# Fitting a nanobody to a mixed nonpolar and charged face of acylphosphatase

How do you cover exposed hydrophobic side chains when charged groups sit right beside them? That was the problem at this helix-and-strand site on an acylphosphatase from Roseobacteraceae. Burying nonpolar surface is favorable, but polar groups that lose their water need new partners.

Target sequence: MKARVTGRVQGVAFRAWTRSRADRLGLSGWVCNEDNGSVSALFDGQKGAVLAMIDELWEGPGAASVLDVQTEMVPHDDALSGFYIRY

Starting nanobody (VHH): QVQLVESGGGLVQAGGTLKLSCAASGSITRIYRMAWYRQAPGKQRELVASIARSGRIKYADSVKGRFTISKDNAENTLYLRMNSLKPEDTAVYYCKAFAEVLGSVGDYWGQGTQVTVSS

Structure prediction before any mutation:
Amino acid sequence: MKARVTGRVQGVAFRAWTRSRADRLGLSGWVCNEDNGSVSALFDGQKGAVLAMIDELWEGPGAASVLDVQTEMVPHDDALSGFYIRY
Amino acid sequence: QVQLVESGGGLVQAGGTLKLSCAASGSITRIYRMAWYRQAPGKQRELVASIARSGRIKYADSVKGRFTISKDNAENTLYLRMNSLKPEDTAVYYCKAFAEVLGSVGDYWGQGTQVTVSS
């Protein structure tokens, strides 16, 4: 599942926080800052873990102010391994 | 086969109150989060309020203390009580559900209801 997070979400350790939570949930994928100030991510793994991750994105780390989380279902990709910050 | 139908919009004077409803129907397995968005002419659509299945609520700063989101779990119905309305609240208000439908999880949108606040 892809997600786009808007609000005050860059420069607040959002990507590091996301990686840590995704690792704990056993998810593969990536998280990336976008030029428009949003954060995009891809989460691949167990349905319950993906849904829990989406719910956590609405909170974010303590320095963040999340205004919206938009989601898009994408096909599973068996080639994904680990969770990474993309630059 | 999911339908979200908003109702309760209309014309109201500044300082007034409206209550919006959004009824979700169709082949819904589970709703994980419902939300209200609004879009004024020439502006981007913005989040107004959201409520998770757990009951966790978020509000936009511009509506805190004036608007109240709630849901009826038995009816799959989302509400927005809008008090102390201002002309700046004029917009089309949209209901969104983050839900599972026939094994697929996604975002589903209503068609919107107009709210107009006159001074």
């Amino acid at each position: 599942m892809k997600a786009r997070v808007t609000g005050r979400v860059q420069g607040v350790a959002f990507r590091a926080w996301t990686r840590s939570r995704a690792d704990r949930l056993g998810l593969s994928g990536w998280v990336c800052n976008e030029d428009n100030g949003s954060v995009s991510a891809l989460f691949d793994g167990q349905k319950g873990a993906v849904l829990a991750m989406i719910d956590e994105l609405w909170e974010g780390p303590g320095a963040a102010s999340v205004l919206d989380v938009q989601t898009e279902m994408v096909p599973h990709d068996d080639a994904l391994s680990g969770f990474y910050i993309r630059y | 086969q999911v339908q979200l139908v908003e109702s309760g919009g209309g014309l109201v004077q500044a300082g007034g109150t409206l209550k919006l409803s959004c009824a979700a129907s169709g082949s819904i397995t589970r709703i994980y989060r419902m939300a209200w968005y609004r879009q004024a002419p020439g502006k981007q659509r913005e989040l107004v309020a959201s409520i998770a299945r757990s009951g966790r609520i978020k509000y936009a700063d511009s509506v805190k203390g004036r608007f109240t989101i709630s849901k009826d779990n038995a009816e799959n119905t989302l509400y927005l009580r809008m008090n102390s309305l201002k002309p700046e609240d004029t917009a089309v208000y949209y209901c969104k559900a983050f839900a599972e439908v026939l094994g697929s999880v996604g975002d589903y949108w209503g068609q919107g209801t107009q709210v107009t606040v006159s001074s």

Every structure and effect on binding below came from computation, not experiment. Numbering is sequential along each chain, not an antibody scheme. Each design was made from, and compared with, the best one so far, called the reference.

## 1. G103V

The binder's Gly103, in CDR3, had no lasting contact with the target. The predicted consequence of G103V for complex formation was a loss. Valine found no steady partner either, so the contacts did not explain the result.

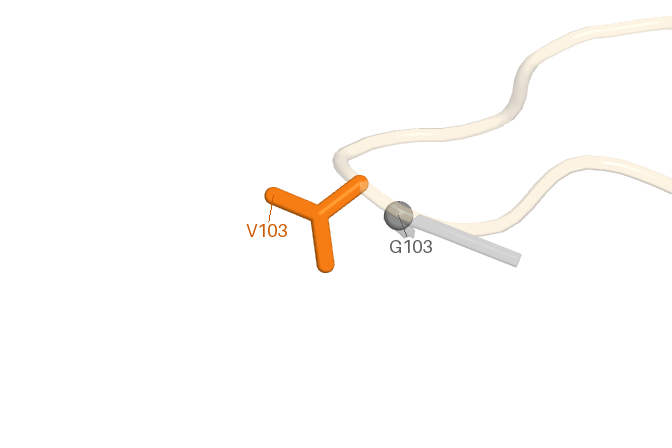
G103V, with no target residue near enough to draw; close-ups show old side chains gray, new ones orange and target residues blue. These views use one predicted model apiece and draw its polar contacts as dashes; only those that persist from model to model count as bonds in the text.

## 2. Y32W, F98W and D107E

The binder's Tyr32 (CDR1) rested on target Leu51. In CDR3, Phe98 covered target Met1, Leu51, Ile54 and Thr71, and Asp107 hydrogen-bonded to that threonine's backbone and side chain. The mutations yielded a binder predicted to grip far less firmly. It could not be placed reliably, and no single mutation could be blamed.

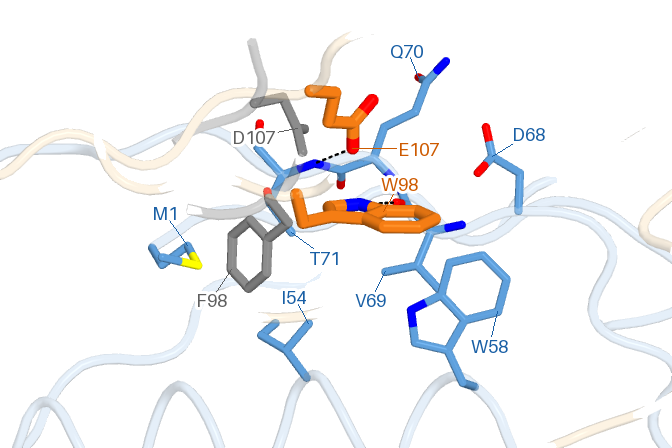
F98W and D107E near target Met1, Ile54, Trp58 and Thr71.

## 3. V101E

The binder's Val101, in CDR3, had no steady partner. With V101E applied, binding was expected to stay about the same, so the reference stood. Glutamate also made no lasting contact, although binder Lys58 gained a hydrogen bond to the backbone of target Val66.

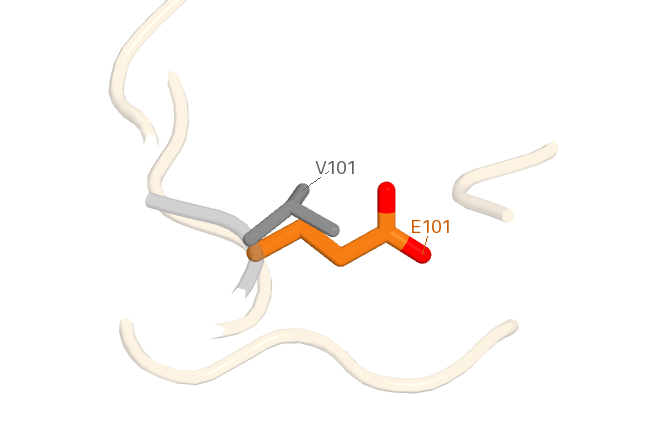
V101E, with no target residue within drawing range.

## 4. Y32W, F98W and G103V

The binder's Tyr32 and Phe98 shared target Leu51, while Gly103 had no regular contact. Following these mutations, the complex showed improved predicted binding, and all three entered the reference.

The pose shifted. Binder Trp32 covered target Leu51 and Ala52, while Trp98 lay against target Leu51, Trp58 and Thr71 and hydrogen-bonded to the last. Val103 only grazed target Lys47. Binder Lys96 traded its salt bridge to target Asp68 for a hydrogen bond to Thr71, and binder Glu100 lost its bridge to Lys47. The broader rings may have offset those losses, though this design alone could not assign credit.

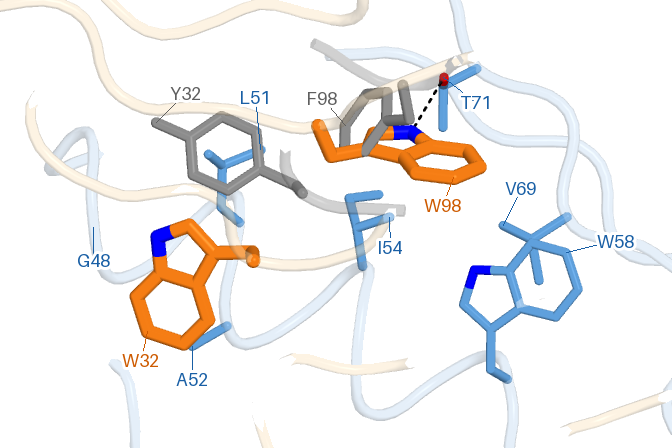
F98W and Y32W among target Leu51, Ala52, Trp58 and Thr71.

## 5. V105A

The binder's Val105, in CDR3, now leaned on target Lys47 and Leu51. By the prediction, V105A was probably a better binder, and it became the reference. Alanine kept both contacts, suggesting that a methyl group sufficed and fitted against this helix more easily than branched valine.

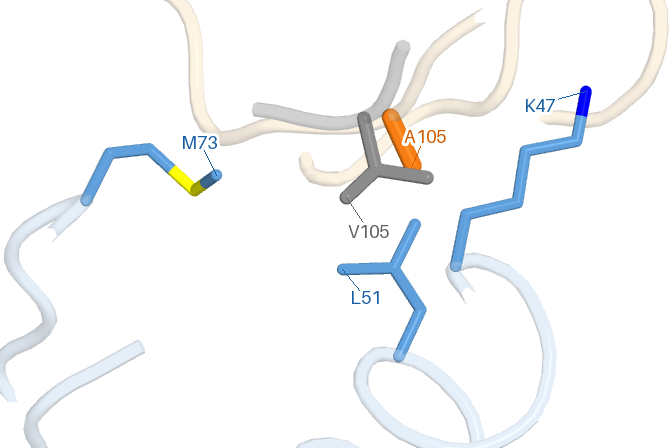
V105A beside target Lys47, Leu51 and Met73.

## 6. R56D, K96Y and E100R

The binder's Arg56 (CDR2) formed a salt bridge with target Glu59. In CDR3, Lys96 hydrogen-bonded to target Thr71, and Glu100 brushed target Lys47, Gly48 and Leu51. The computed consequence was a large loss of binding, with no dependable pose. Placing like charges near Glu59 and Lys47 plausibly caused repulsion, but the mutations were not tested separately.

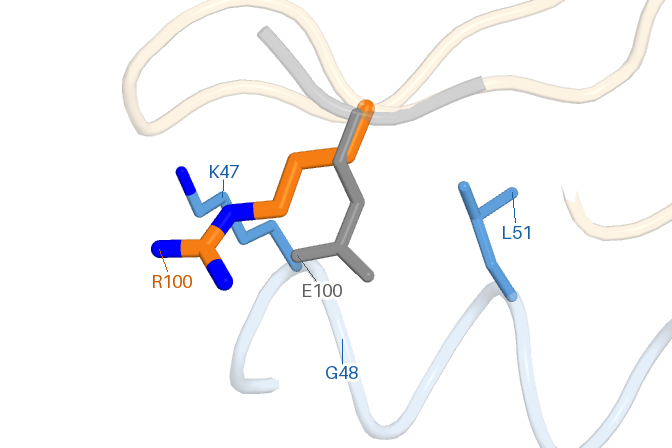
E100R overlaid on the reference pose near target Lys47, Gly48 and Leu51.

## 7. R33L

The binder's Arg33, in CDR1, formed a salt bridge with target Asp55 and lay against target Trp58. R33L yielded a binder expected to hold on much less firmly, and no trustworthy pose emerged. Leucine offers nonpolar surface but lacks arginine's charge and reach, which probably mattered here.

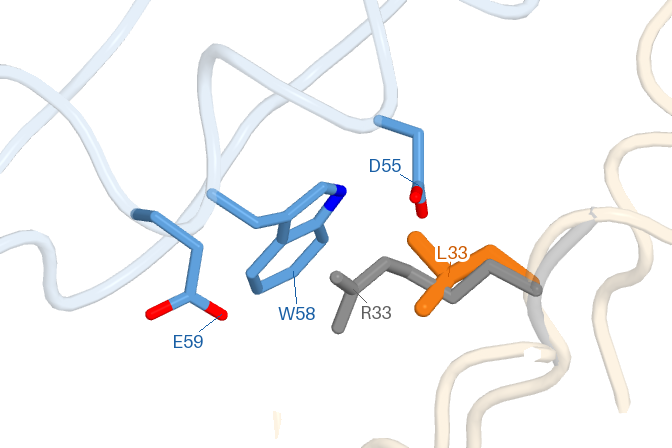
R33L overlaid on the reference pose near target Asp55, Trp58 and Glu59.

## 8. W32Y

The binder's Trp32 covered target Leu51 and Ala52. When tyrosine was restored, binding was predicted to weaken. Tyrosine touched the same residues, so tryptophan's advantage presumably lay in covering them more fully with its larger ring system.

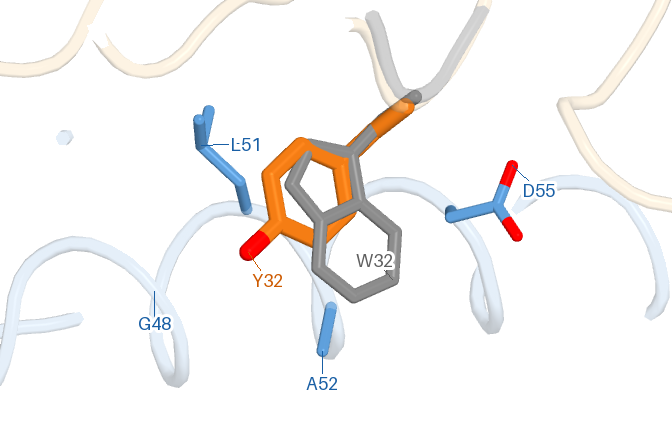
W32Y beside target Gly48, Leu51, Ala52 and Asp55.

## 9. K96R

The binder's Lys96 donated a hydrogen bond to target Thr71. Following K96R, the modelled complex showed severely impaired binding. Arginine kept that bond and added one to the backbone of target Val69, but binder Trp98 lost its packing against Thr71. The bulkier guanidinium may have disturbed its neighbor at a cost the extra bond could not repay.

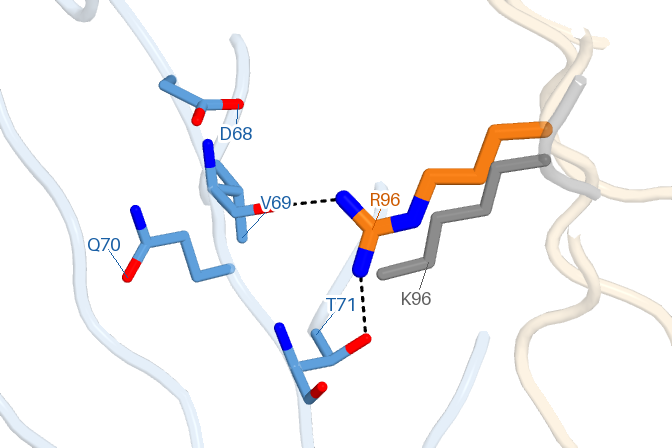
K96R along target Asp68, Val69, Gln70 and Thr71.

## 10. W32Y, R53E and L102R

The binder's Trp32 sat on target Leu51 and Ala52, Arg53 (CDR2) had no stable contact, and the backbone of Leu102 (CDR3) hydrogen-bonded to target Lys47. The prediction marked this as probably a much worse binder, without a reliable pose. W32Y had hurt less on its own, suggesting that one or both new charges added to the damage.

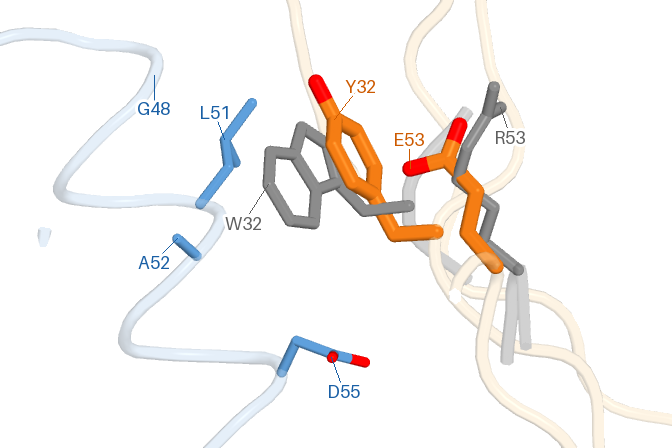
W32Y and R53E with target Leu51, Ala52 and Asp55.

## 11. W32Y, A99F and V101Y

Target Leu51 was covered by binder Trp32 and lightly touched by Ala99 of CDR3, while the binder's Val101 backbone hydrogen-bonded to target Lys47. The predicted effect on complex formation was a heavy loss. No convincing placement was found. Crowding by phenylalanine was one possible cause, though it was not isolated.

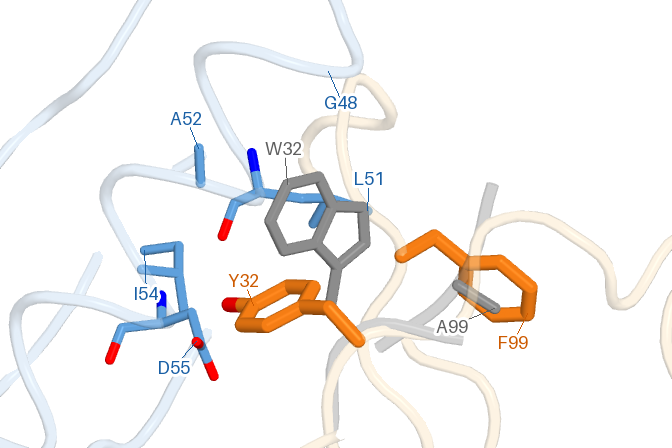
W32Y and A99F overlaid on the reference pose near target Leu51, Ala52 and Ile54.

## 12. K58V

The binder's Lys58, in CDR2, rested on target Trp58 and hydrogen-bonded to the backbones of target Trp58 and Val66. K58V gave a binder with a far looser predicted grip. Valine still touched the tryptophan but made neither bond, pointing to lysine's long reach and terminal amine as the likely assets.

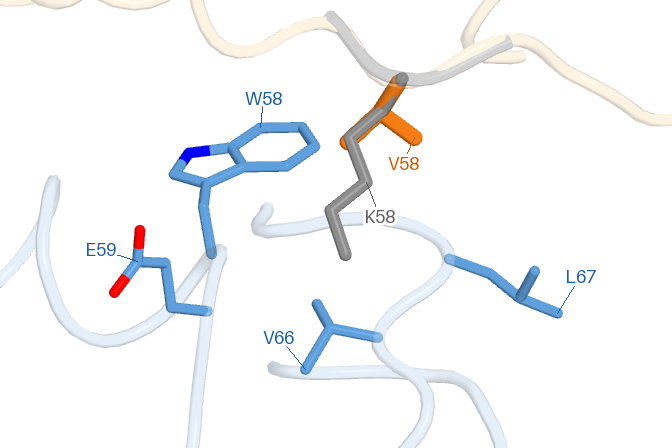
Binder K58V near target Trp58, Glu59, Val66 and Leu67.

## 13. A105Y

The binder's Ala105 nestled against target Lys47 and Leu51. With A105Y applied, binding was expected to weaken sharply.

Tyrosine reached target Met1, Leu51, Ile54 and Thr71 in a shifted pose. New hydrogen bonds to the target backbone appeared, and binder Lys96 regained its bridge to Asp68. However, binder Trp32, Tyr37 and Leu47 lost their packing against target Ala52, Asp68 and Trp58, respectively. The large ring apparently made room for itself at the expense of fit elsewhere.

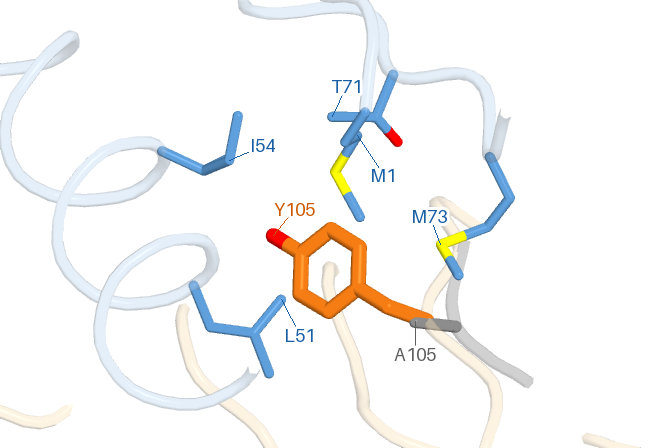
A105Y, with the old binder overlaid on the new pose, near target Met1, Leu51, Ile54 and Thr71.

## 14. A99L

The binder's Ala99 only just reached target Leu51. Following A99L, computed binding was greatly impaired, and the pose was uncertain. Light contact need not mean spare room: leucine may have crowded the interface or distorted CDR3, as phenylalanine may have in design 11.

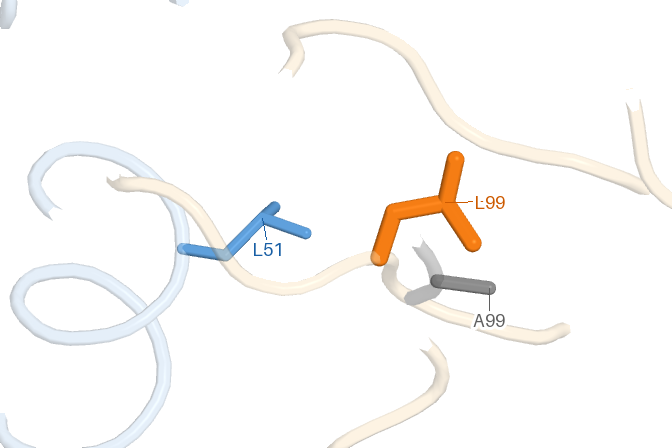
A99L overlaid on the reference pose beside target Leu51.

## 15. S50L, A52G and D107S

In the binder's CDR2, Ser50 touched target Trp58 and Ala52 skimmed target Asp55, while Asp107 of CDR3 hydrogen-bonded to target Thr71. By the calculation, this was probably a far poorer binder, with no credible pose. Shorter, neutral serine might have failed to hold Thr71, but either CDR2 mutation could also have been responsible.

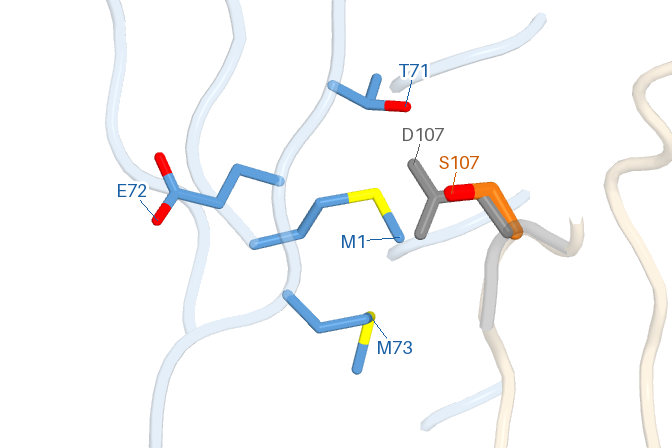
D107S overlaid on the reference pose near target Met1, Thr71, Glu72 and Met73.

## 16. W98F

The binder's Trp98 spanned target Leu51, Trp58 and Thr71, hydrogen-bonding to the threonine. The predicted consequence of restoring phenylalanine was a large loss of binding.

Phenylalanine touched target Met1, Leu51, Ile54 and Thr71, but missed Trp58 and made no hydrogen bond. Binder Ser50 also left target Trp58, and Lys96 lost its bond to Thr71. The indole's size and its NH donor both seemed useful on this partly polar patch.

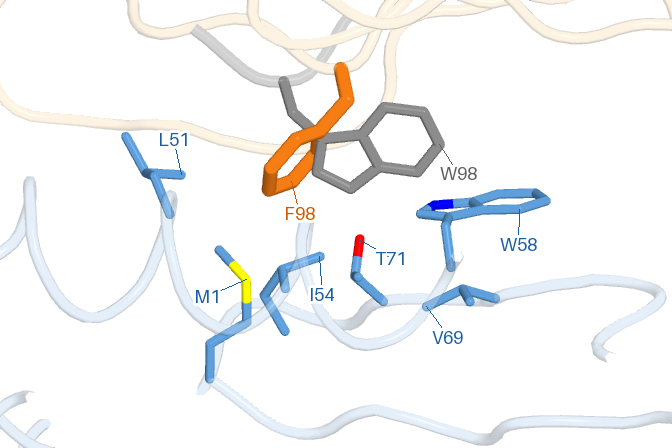
W98F among target Met1, Leu51, Ile54, Trp58 and Thr71.

## 17. D107P

The binder's Asp107 lay against target Thr71 and hydrogen-bonded to it. D107P yielded a binder modelled to grip much less firmly, and its placement was unresolved. Proline removes the carboxylate and constrains the backbone, and either could have hurt. Glutamate and serine here had also accompanied large losses, though only alongside other mutations.

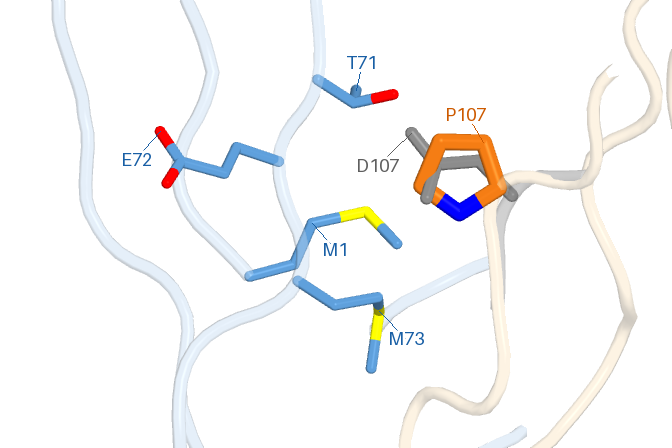
D107P overlaid on the reference pose near target Thr71, Glu72 and Met73.

## 18. R33S, V103A and A105Q

The binder's Arg33 engaged target Asp55 and Trp58, Val103 grazed target Lys47, and Ala105 met target Lys47 and Leu51. When all three were replaced, binding was predicted to weaken greatly, leaving no reliable pose. Earlier single mutations made arginine's removal and added bulk at position 105 reasonable suspects.

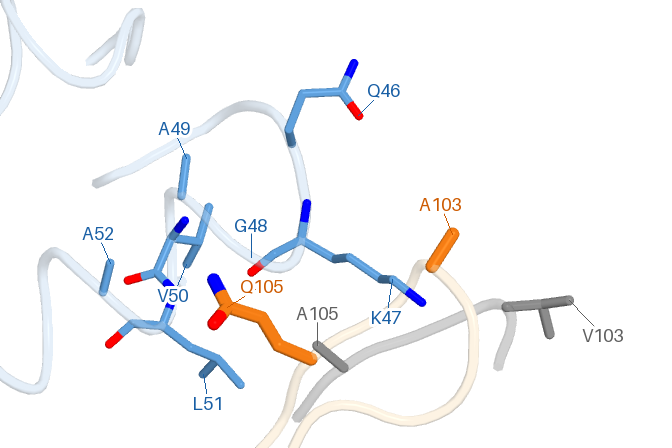
A105Q and V103A overlaid on the reference pose near target Lys47, Gly48 and Leu51.

## 19. A52Y

The binder's Ala52 made glancing contact with target Asp55. Following A52Y, the complex showed badly impaired predicted binding. No dependable pose was available to explain why, though tyrosine may have been too large to fit against the helix.

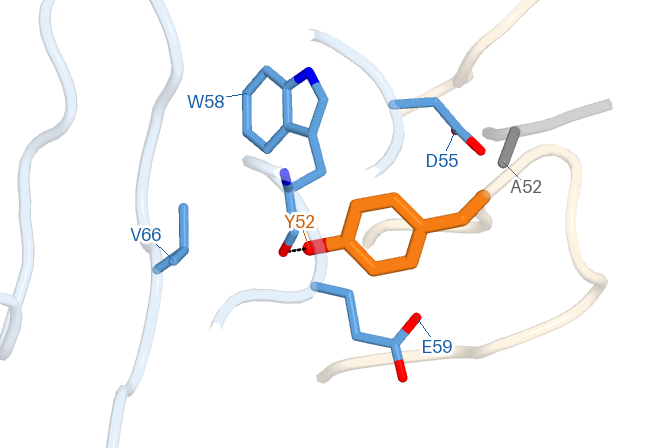
Binder A52Y near target Asp55, Trp58, Glu59 and Val66.

## What the predictions favor

Design 5 was the best overall, carrying Y32W, F98W, G103V and V105A. Its predicted binding was far better than the start's, with moderate confidence in the modelled interface.

Final sequence: QVQLVESGGGLVQAGGTLKLSCAASGSITRIWRMAWYRQAPGKQRELVASIARSGRIKYADSVKGRFTISKDNAENTLYLRMNSLKPEDTAVYYCKAWAEVLVSAGDYWGQGTQVTVSS

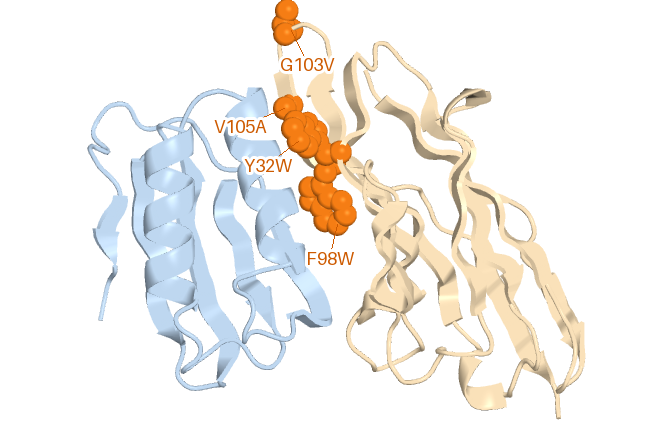
The whole final complex, with the target pale blue, the binder pale orange and side chains changed from the start as orange spheres.

The predictions favored tryptophans at binder positions 32 and 98, both on target Leu51, with Trp98 also reaching target Trp58 and Thr71. Single reversions supported each, especially Trp98. Val103 was carried along without evidence of its own benefit.

Around that center, they favored matched polar partners: binder Arg33 for target Asp55, Lys58 for the target backbone, and Lys96 and Asp107 for target Thr71. Binder Arg56 paired with target Glu59, and framework Tyr37 and Leu47 met target Asp68, but none of these was tested alone.

Small side chains were preferred at binder positions 52, 99 and 105. The predictions argued against enlarging those alanines, stripping out the polar partners, or assuming that a swap such as K96R is harmless because it preserves charge.